Reading a strand and a helix: how a small binder meets a blue-light sensor

How does a small protein hold on to a surface that is part strand, part helix? The target is the FAD-dependent sensor of blue light from Pleomorphomonadaceae, or perhaps one domain of it. Its site offers backbone along the strand from Trp95 to Gly101, nonpolar helix residues such as Leu21 and Ile29, and scattered charges: Arg15 and Lys26 are positive, Asp94 negative. A binder must satisfy all three kinds of surface at once. The 70-residue starting binder tries this with two strands and a helix between them. All structures and outcomes here are computed by a prediction model; none has been measured in the laboratory. Every replacement is made in the binder, and each mutant is compared with the parent, the best design so far.

Target sequence: MYLHRLIYYSTNKIRDLGLPLAAELKAIISAGHRHNPAAGITGALVFNERHFLGVLEGDRRMVSAALMRIAADRRNGEITVMSAGAVDERRFDDWLSVYAGHSDAVDRLYLHFGLVQGLDPPRMGAESALRLAEALCRLDPKALAPVVAPPPAEPVEVIKVTPVFPGAQGRPATAPA

Starting binder sequence: DEDEDEDEDASSFRLRIIVVASGSEEDREIARELMAWAERLKKKSASSNASLEITASLYNLSSSDDDDDQ

Structure prediction before any mutation:
């Protein structure tokens, strides 16, 4: 295998097409989880209502084919390759999908990358985009809410995370009112 | 929406979805739909005797100082 990493972003066209956003995102997530692992591709698709940010790692023929499928998908447009090249090691061990919305905890991460309005790949360099995607894929529910008992780390779970900010603690001795 | 995961293969298949939600109404609605969908995938996997590892995380904004109040 000739190991390759490709990083791209694109504009989310789903709303411009008048399509239901959640339904189309489910279809995109399903397609990625069907195709990419089968092609030996690791990485992530990170997205919100405006953009997709993709990191593809694998054999360069398979990565190129995946990009061609992505380019043909009318649900995104204005595809920009941020970087593409041979790499020595994978940065991702699986294929992951991340809806990159806004929360107090995740907004601290965006601000670390200089993003004041959330995920905005056109404002990023390739290395920063790679690091943001890695960070989003490695979020630990416990790390996001260290002062509140997080849900169990079981692989199949619904997790509620309380943001951690100055003054936020577990149940203070004096409950309000 | 037809589930593309019609294979009933054994436990070697792994699927990971990480969902991060915000305080906007649109973001919360999307997060709820993705989480409900992930739950349906998990139930379908259990019924078909397929093993599906789904990691889904919903990060909500609730009252920042009232940890357990939602």
């Amino acid at each position: 295998m000739y190991l390759h990493r490709l990083i791209y972003y694109s504009t989310n066209k789903i709303r411009d097409l008048g399509l239901p956003l959640a339904a189309e995102l489910k279809a995109i997530i399903s397609a990625g989880h069907r195709h990419n692992p089968a092609a030996g591709i690791t990485g992530a698709l990170v997205f919100n209502e405006r953009h997709f940010l993709g990191v593809l790692e694998g054999d360069r023929r398979m990565v190129s084919a995946a990009l061609m499928r992505i380019a043909a998908d009318r649900r995104n447009g204005e595809i920009t390759v941020m970087s593409a090249g041979a790499v020595d090691e994978r940065r991702f061990d699986d294929w992951l999908s991340v809806y990159a919305g806004h929360s107090d905890a995740v907004d601290r991460l965006y601000l670390h990358f200089g993003l004041v309005q959330g995920l905005d790949p056109p404002r990023m360099g390739a290395e920063s985009a790679l690091r943001l995607a890695e960070a989003l894929c490695r979020l630990d529910p416990k790390a996001l809410a260290p002062v509140v008992a997080p849900p169990p780390a079981e692989p199949v779970e619904v997790i509620k995370v309380t943001p951690v900010f100055p003054g936020a603690q577990g149940r203070p001795a004096t409950a309000p009112a | 929406d037809e589930d593309e995961d019609e294979d009933e293969d054994a436990s070697s298949f792994r699927l990971r979805i990480i969902v991060v939600a915000s305080g906007s109404e649109e973001d919360r609605e999307i997060a709820r739909e993705l989480m409900a969908w992930a739950e349906r995938l998990k139930k379908k996997s259990a019924s078909s005797n397929a093993s599906l590892e789904i990691t889904a995380s919903l990060y909500n904004l609730s009252s920042s100082d009232d940890d357990d109040d939602q």

1. Please excuse the basic question, but what do isoleucine in place of Val20, tyrosine in place of Trp37 and valine in place of Ile54 do together to affinity for the target? They are predicted to raise it, so this mutant becomes the parent. On the first strand, residue 20 keeps its backbone hydrogen bonds to the target's Tyr99 and Gly101 and its contact with Val106. On the helix, residue 37 still covers the target's Lys26 and Ile29, and now also meets Ser30 and His33, with a hydrogen bond to His33. Tyrosine's smaller ring and hydroxyl may suit this mixed patch. Residue 54, on the second strand, has no steady target contact either way. The pose also shifts, bringing Phe13 against the target's Pro37 and Trp95, so no single replacement can take the credit.

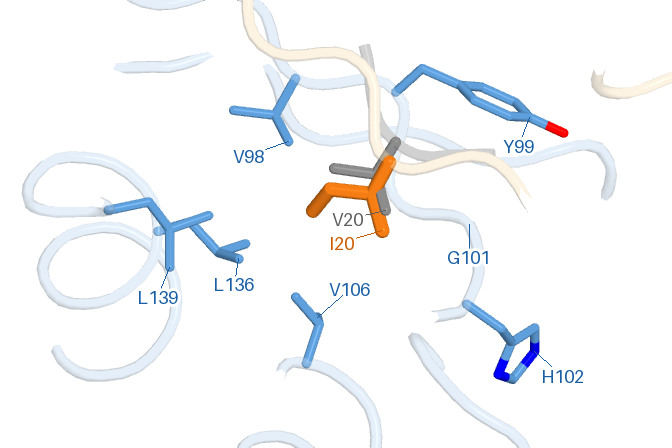
Isoleucine in place of Val20, with the old side chain in gray, the new one in orange and target residues including Tyr99, Gly101 and Val106 in blue. Each close-up shows one of several predicted models, with close polar atoms joined by dashes; the text counts only contacts that most of the models share.

2. Do glutamine in place of Glu6, histidine in place of Arg14 and isoleucine in place of Leu15 give this binder better affinity than the parent has? No, poorer affinity is predicted, and the parent stays. Arg14, on the first strand, had a salt bridge with the target's Asp94 and a backbone hydrogen bond to Trp95; histidine keeps only contact with Asp94. Its neighbour Leu15 touched the target's His33 and Trp95, while isoleucine reaches only His33. Glu6, in a loop, merely grazed His33, and glutamine loses even that. Histidine, often uncharged, is probably a weaker partner for Asp94.

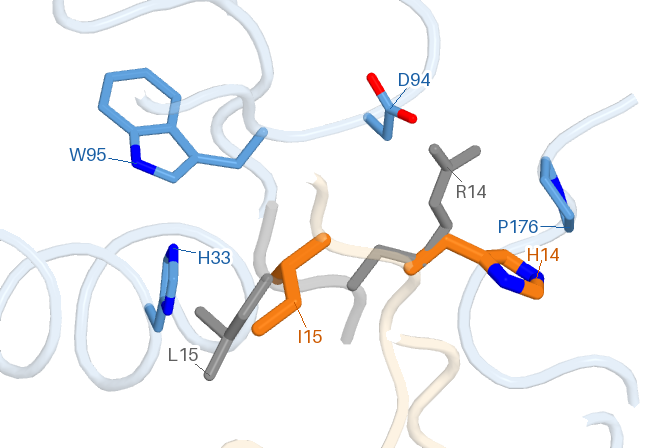
Histidine in place of Arg14 and isoleucine in place of Leu15, with the old binder laid onto the new pose, near the target's His33, Asp94 and Trp95.

3. Are phenylalanine in place of Leu15, asparagine in place of Arg16 and tryptophan in place of Ile30 favourable or unfavourable for binding? Strongly unfavourable, by prediction, so the parent is kept. The model offers no trustworthy pose, leaving only the parent's contacts to read. Leu15 meets the target's His33 and Trp95. Arg16 makes backbone hydrogen bonds to Trp95 and Ser97, while its side chain lies on Leu96 and hydrogen-bonds to the backbone of Cys137. Ile30, on the helix, sits among the target's Leu21, Ala22, Leu25 and Tyr99. Tryptophan may be too bulky there, but nothing isolates its effect.

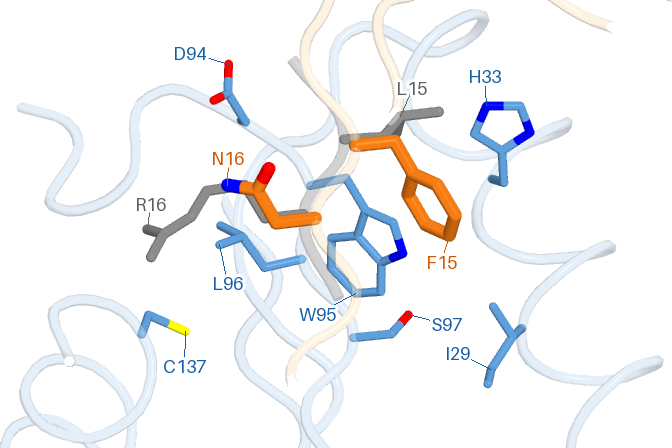
Asparagine in place of Arg16 and phenylalanine in place of Leu15, near the target's His33, Trp95, Leu96 and Cys137.

4. Could you give a verdict on glutamate in place of Asp3, histidine in place of Arg14 and tryptophan in place of Glu26: a help, a hindrance, or neither? A large hindrance, the model predicts, and the parent stands. In the parent, Glu26 on the helix forms a salt bridge with the target's Arg15 and touches Leu21. Arg14 pairs with the target's Asp94, and Asp3, in a loop, lies against Arg34. The mutant has no dependable pose. Tryptophan carries no charge to answer Arg15, a likely part of the loss, though the three replacements are not separated.

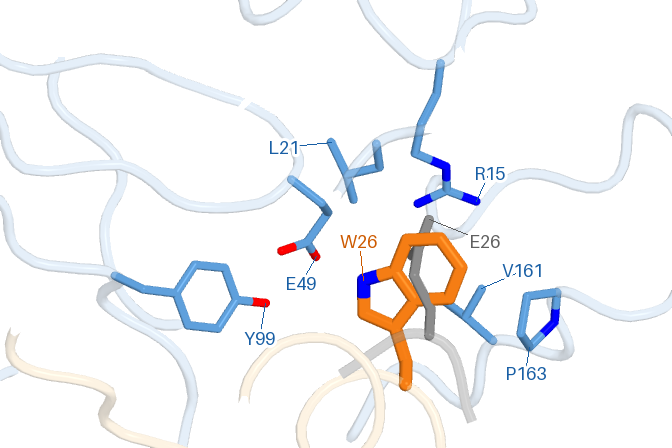
Tryptophan in place of Glu26, near the target's Arg15, Leu21 and Tyr99.

5. Do leucine in place of Ala10, glycine in place of Phe13 and leucine in place of Asn60 make this binder stickier to the target? No, less sticky, according to the prediction, so the parent is unchanged. Phe13, on the first strand, covered the target's Pro37, Thr42 and Trp95; glycine touches none of them steadily. Leu10, in a loop, gains contact with His33 and Arg34, while residue 60, on the second strand, loses a marginal touch on Ser103 and Asp104. The missing aromatic side chain probably costs more than Leu10 brings.

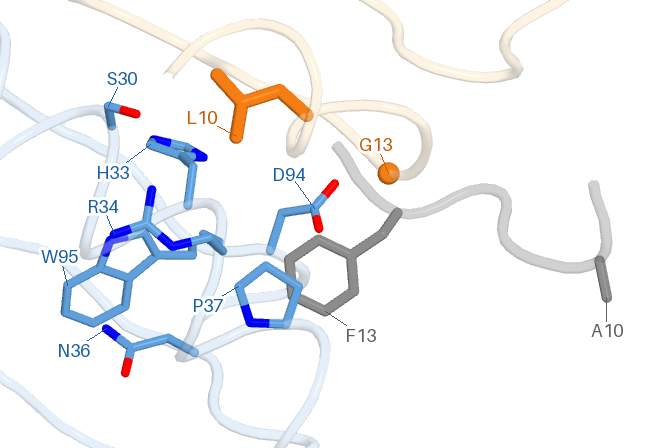
Glycine in place of Phe13 and leucine in place of Ala10, near the target's His33, Arg34, Pro37 and Trp95.

6. If leucine in place of Arg14, threonine in place of Tyr37 and leucine in place of Tyr59 were made, would you call the result a stronger or weaker binder? Much weaker, by prediction, and the parent is retained. Arg14 had its salt bridge with the target's Asp94. Tyr37 covered Lys26, Ile29, Ser30 and His33, with a hydrogen bond to His33. Tyr59, on the second strand, lay against Pro141 and Leu144. With no reliable pose, the new contacts are unknown, but leucine cannot pair with Asp94's charge, which may be one of several losses.

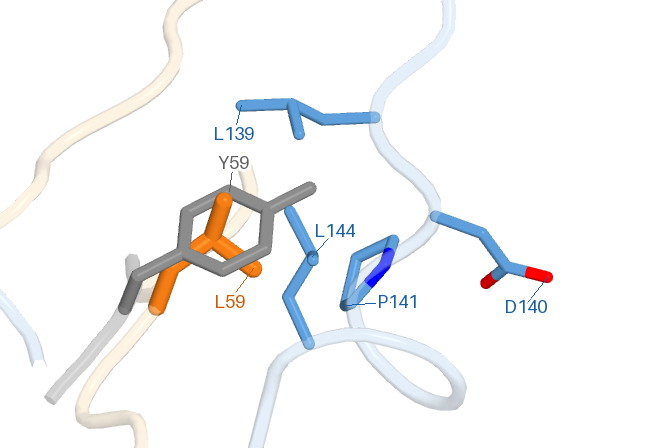
Leucine in place of Tyr59, laid onto the earlier design's pose, near the target's Pro141 and Leu144.

7. What do alanine in place of Glu33, phenylalanine in place of Leu34 and leucine in place of Asn60 do to affinity for the target? They are predicted to reduce it sharply, so the parent remains. On the helix, Glu33 touched the target's Ala22 and held a salt bridge with Lys26, while Leu34 rested on Lys26 and Ile29. Asn60 only brushed Ser103 and Asp104. No clear pose emerges for the mutant. Phenylalanine's extra bulk at 34 may be hard to accommodate, but the cause cannot be assigned.

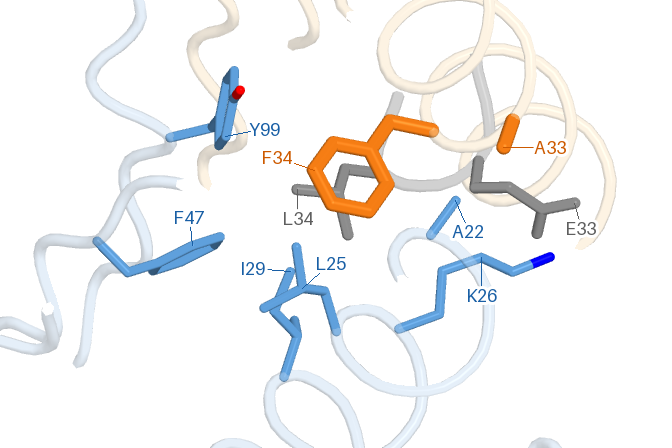
Phenylalanine in place of Leu34 and alanine in place of Glu33, near the target's Ala22, Lys26 and Ile29.

8. Do arginine in place of Glu29, glutamate in place of Leu41 and glutamate in place of Tyr59 give better affinity than the parent has? No, poorer affinity is expected from the model, and the parent stays. Glu29, on the helix, sat against the target's Ala22; arginine only skims it. Leu41, near the helix's end, had a slight touch on His33, which glutamate loses. Tyr59 had lain against Pro141 and Leu144, but glutamate makes only marginal contacts with Leu144, His102, Ser103 and Asp104. An acid is probably a poor match for nonpolar Leu144 and negative Asp104.

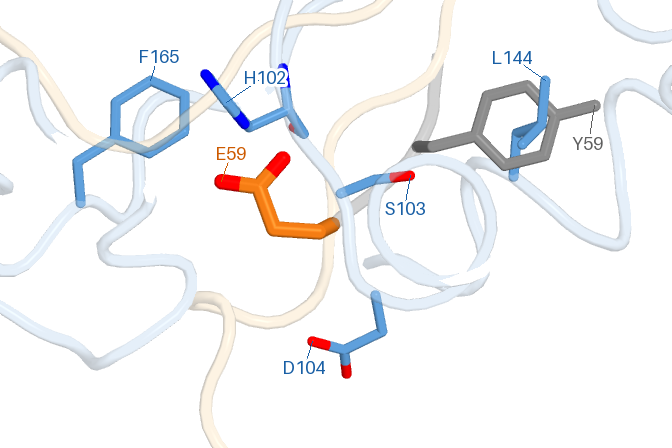
Glutamate in place of Tyr59, with the old binder laid onto the new pose, near the target's His102, Asp104 and Leu144.

9. Is aspartate in place of Glu33 favourable or unfavourable for binding? Strongly unfavourable, the prediction says, and the parent is kept. This replacement stands alone, so the loss belongs to it. Glu33 contacts the target's Ala22 and pairs with Lys26. Aspartate has the same charge on a shorter side chain, which may leave that charge poorly paired. The model gives no confident picture of the new contacts, so this remains a guess.

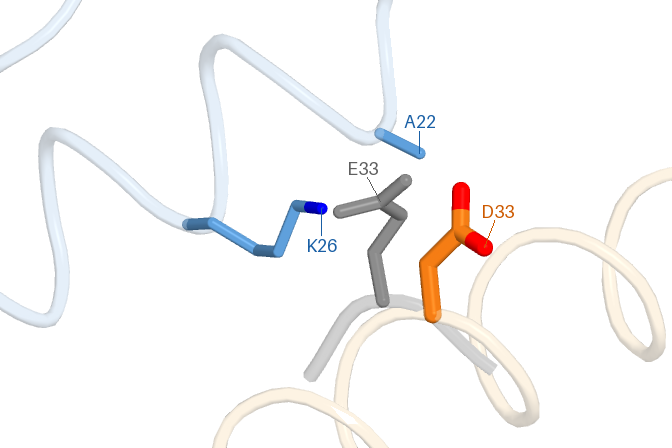
Aspartate in place of Glu33, near the target's Ala22 and Lys26.

10. What is your verdict on threonine in place of Glu33: a help, a hindrance, or neither? A help, by prediction, and this mutant becomes the parent. Threonine gives up the salt bridge with the target's Lys26 yet still touches both Lys26 and Ala22. The pose shifts, and Leu41 now rests against His33. A small, uncharged side chain may suit this spot because it leaves no charge needing a partner.

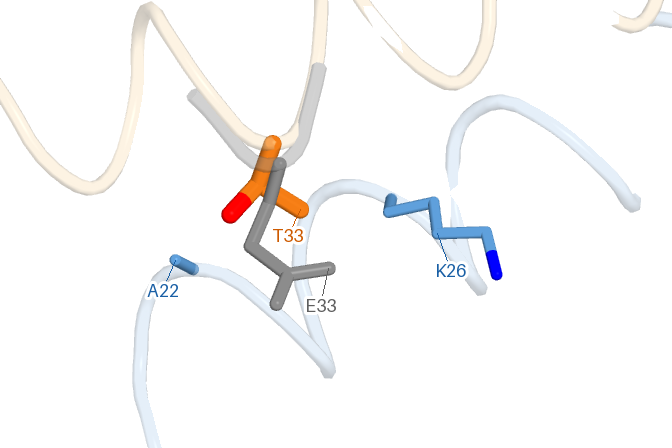
Threonine in place of Glu33, near the target's Ala22 and Lys26.

11. Does tryptophan in place of Arg16 make this binder stickier to the target? No, much less sticky, the model predicts, so the parent stays. Arg16 had a salt bridge with the target's Asp94, backbone hydrogen bonds to Trp95 and Ser97, and a side-chain hydrogen bond to the backbone of Cys137. Tryptophan keeps contact with Leu96 and the backbone bond to Ser97, but loses the rest. Nearby, Arg14 loses its backbone bond to Trp95. Tryptophan's lack of positive charge likely contributes.

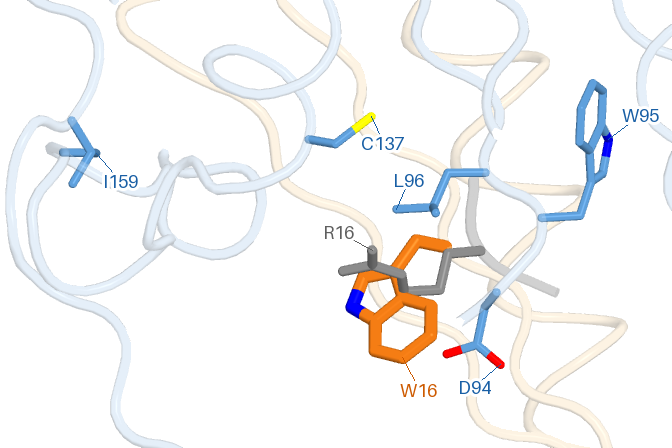
Tryptophan in place of Arg16, near the target's Asp94, Trp95, Leu96 and Cys137.

12. If asparagine in place of Ala21, phenylalanine in place of Ile30 and tyrosine in place of Ala38 were made, would the result be a stronger or weaker binder? Much weaker, by prediction, leaving the parent in place. Ile30 was nestled among the target's Leu21, Ala22, Leu25 and Tyr99. Ala21, at the end of the first strand, just reached His102, and Ala38, on the helix, had no steady target contact. The new pose is too uncertain to read. Phenylalanine may be too large at position 30, though its companions could also be responsible.

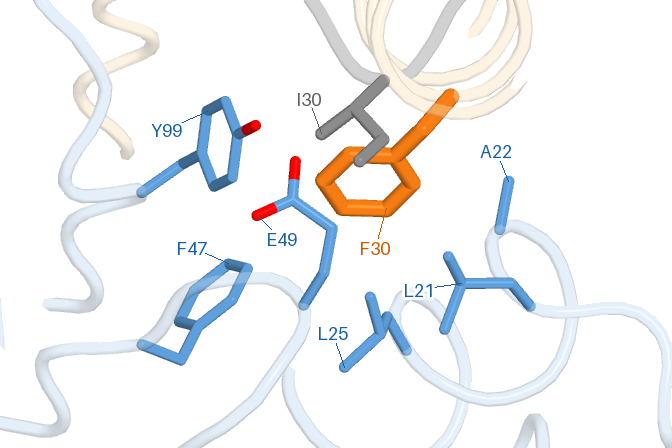
Phenylalanine in place of Ile30, near the target's Leu21, Ala22, Leu25 and Tyr99.

13. What do glycine in place of Phe13, valine in place of Ala56 and phenylalanine in place of Leu61 do to affinity for the target? They are predicted to reduce it greatly, so the parent holds. Phe13 had covered the target's Pro37, Ile41, Thr42 and Trp95; glycine covers nothing. On the second strand, residue 61 loses its contact with Leu144, and residue 56 has no steady contact before or after. Arg14 and Arg16 also lose backbone bonds to Trp95. Removing an aromatic side chain beside Trp95 is a likely contributor, not a proven one.

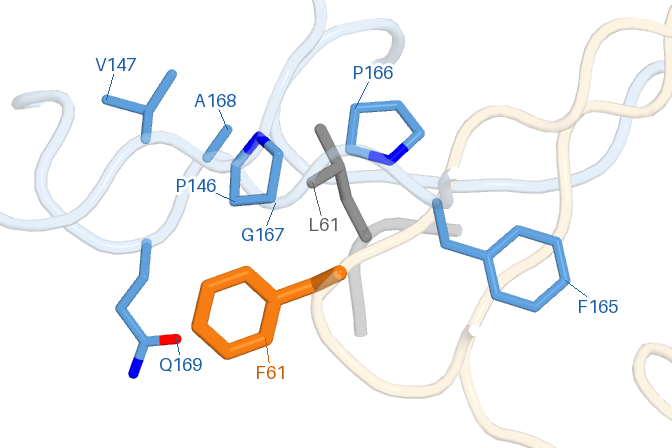
Phenylalanine in place of Leu61, near the target's Pro146, Val147 and Phe165.

14. Do phenylalanine in place of Ile20, phenylalanine in place of Leu61 and arginine in place of Ser62 give better affinity than the parent has? Yes, better affinity is predicted, and this mutant becomes the parent. Phe20 keeps the backbone bonds to the target's Tyr99 and Gly101, stays on Val106, and reaches Val98, Leu136 and Leu139. Residue 61 trades firm contact with Leu144 for light touches on His102, Ser103 and Asp104. Residue 62, in a loop, loses a faint contact with Asp104. The larger ring at 20 may cover more nonpolar surface, but the gain is shared among three replacements.

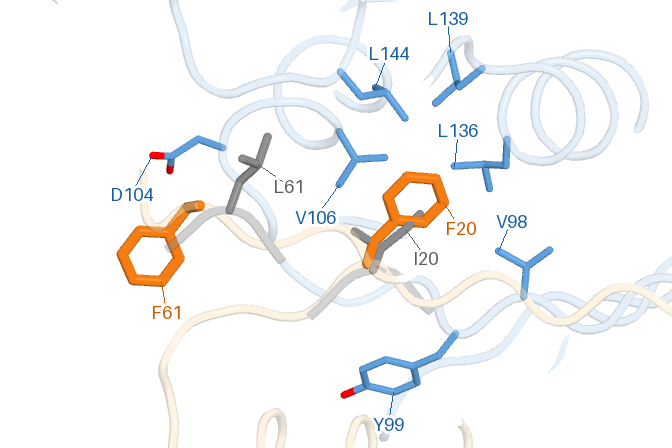
Phenylalanine in place of Ile20 and of Leu61, near the target's Val98, Val106, Leu136 and Leu139.

15. Is leucine in place of Ala56 favourable or unfavourable for binding? Strongly unfavourable, by prediction, and the parent stays. Neither side chain has a steady target contact, so the effect is indirect. The pose shifts: Phe13 and Leu15 lose contact with the target's Trp95, and Arg14 loses its backbone bond there. Leucine's extra size may disturb the binder's own packing, though the contacts cannot show this.

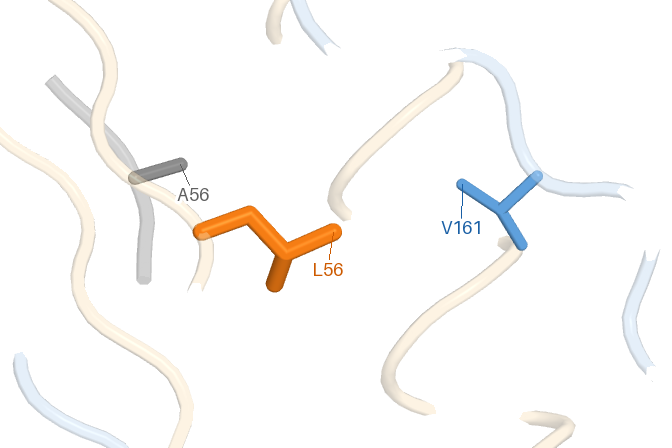
Leucine in place of Ala56, with the old binder laid onto the new pose, near the target's Val161.

16. What is your verdict on asparagine in place of Ser63: a help, a hindrance, or neither? Neither, really; predicted affinity is about the same, and the parent is not replaced. Residue 63 lies in a loop, without steady target contact before or after. Swapping one small polar side chain for another there plausibly changes little.

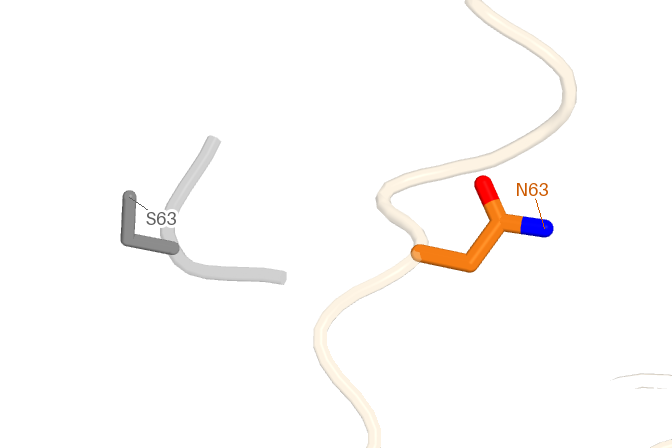
Asparagine in place of Ser63, with the old binder laid onto the new pose and no target residue close enough to be drawn.

17. Do isoleucine in place of Phe20, leucine in place of Asn60 and asparagine in place of Ser63 make this binder stickier to the target? Yes, stickier, the model predicts, and this mutant becomes the parent. Ile20 keeps the backbone bonds to the target's Tyr99 and Gly101 and contact with Val106, but gives up Val98, Leu136 and Leu139. Leu60 loses a faint touch on Ser103, and Asn63 still has no steady contact. Elsewhere, Leu52 comes to rest on Pro37. These contacts do not clearly explain the gain, and since asparagine at 63 was neutral alone, residues 20 and 60 are the likelier sources.

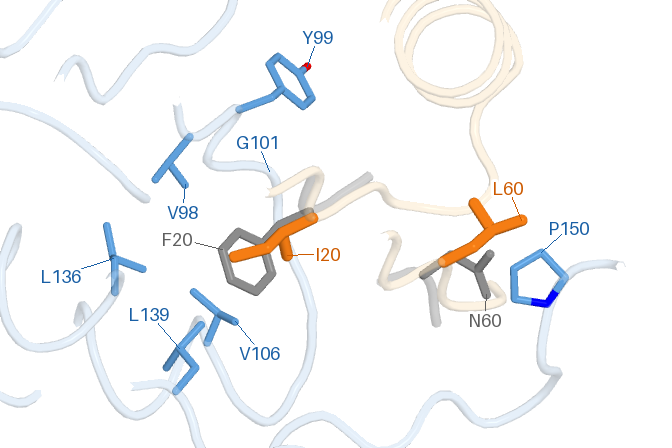
Isoleucine in place of Phe20 and leucine in place of Asn60, near the target's Val98, Val106, Leu136 and Leu139.

This last mutant is the overall best, predicted to bind far better than the starting design. It carries Ile20, Thr33, Tyr37, Val54, Leu60, Phe61, Arg62 and Asn63.

Final binder sequence: DEDEDEDEDASSFRLRIIVIASGSEEDREIARTLMAYAERLKKKSASSNASLEVTASLYLFRNSDDDDDQ

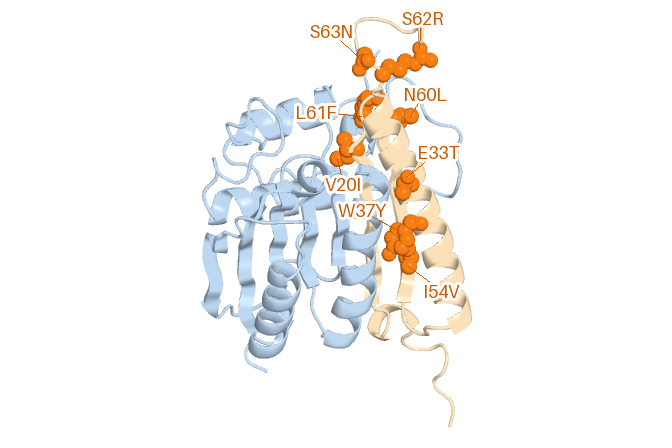
The whole final complex, with the target in pale blue, the binder in pale orange and the side chains that differ from the start shown as orange spheres.

So what does this target want from a binder? The predictions favor a first strand whose backbone bonds to the target's strand from Trp95 to Gly101, through binder residues 14, 16, 18 and 20. Arginine is favored at 16, beside Asp94 and Cys137; tryptophan alone costs much there. Arginine at 14 also looks valuable, since histidine and leucine appear only in losing mutants, always in company. Phenylalanine at 13 and leucine at 15 cover the Trp95 side, and removing the aromatic at 13 looks unwise. Position 20 wants a nonpolar side chain, but whether isoleucine truly beats phenylalanine is unsettled.

On the helix, an acid at 26 suits Arg15, isoleucine at 30 fits the nonpolar pocket, and tyrosine at 37 serves the Lys26 to His33 patch. Bulkier aromatics at 30 are best avoided, though they were never tested alone. At 33, threonine is favored over glutamate, and aspartate is clearly disfavored. On the second strand, tyrosine at 59 seems worth keeping against Leu144, while Ala56 should stay small even though it does not touch the target: a side chain can matter to binding without being at the interface.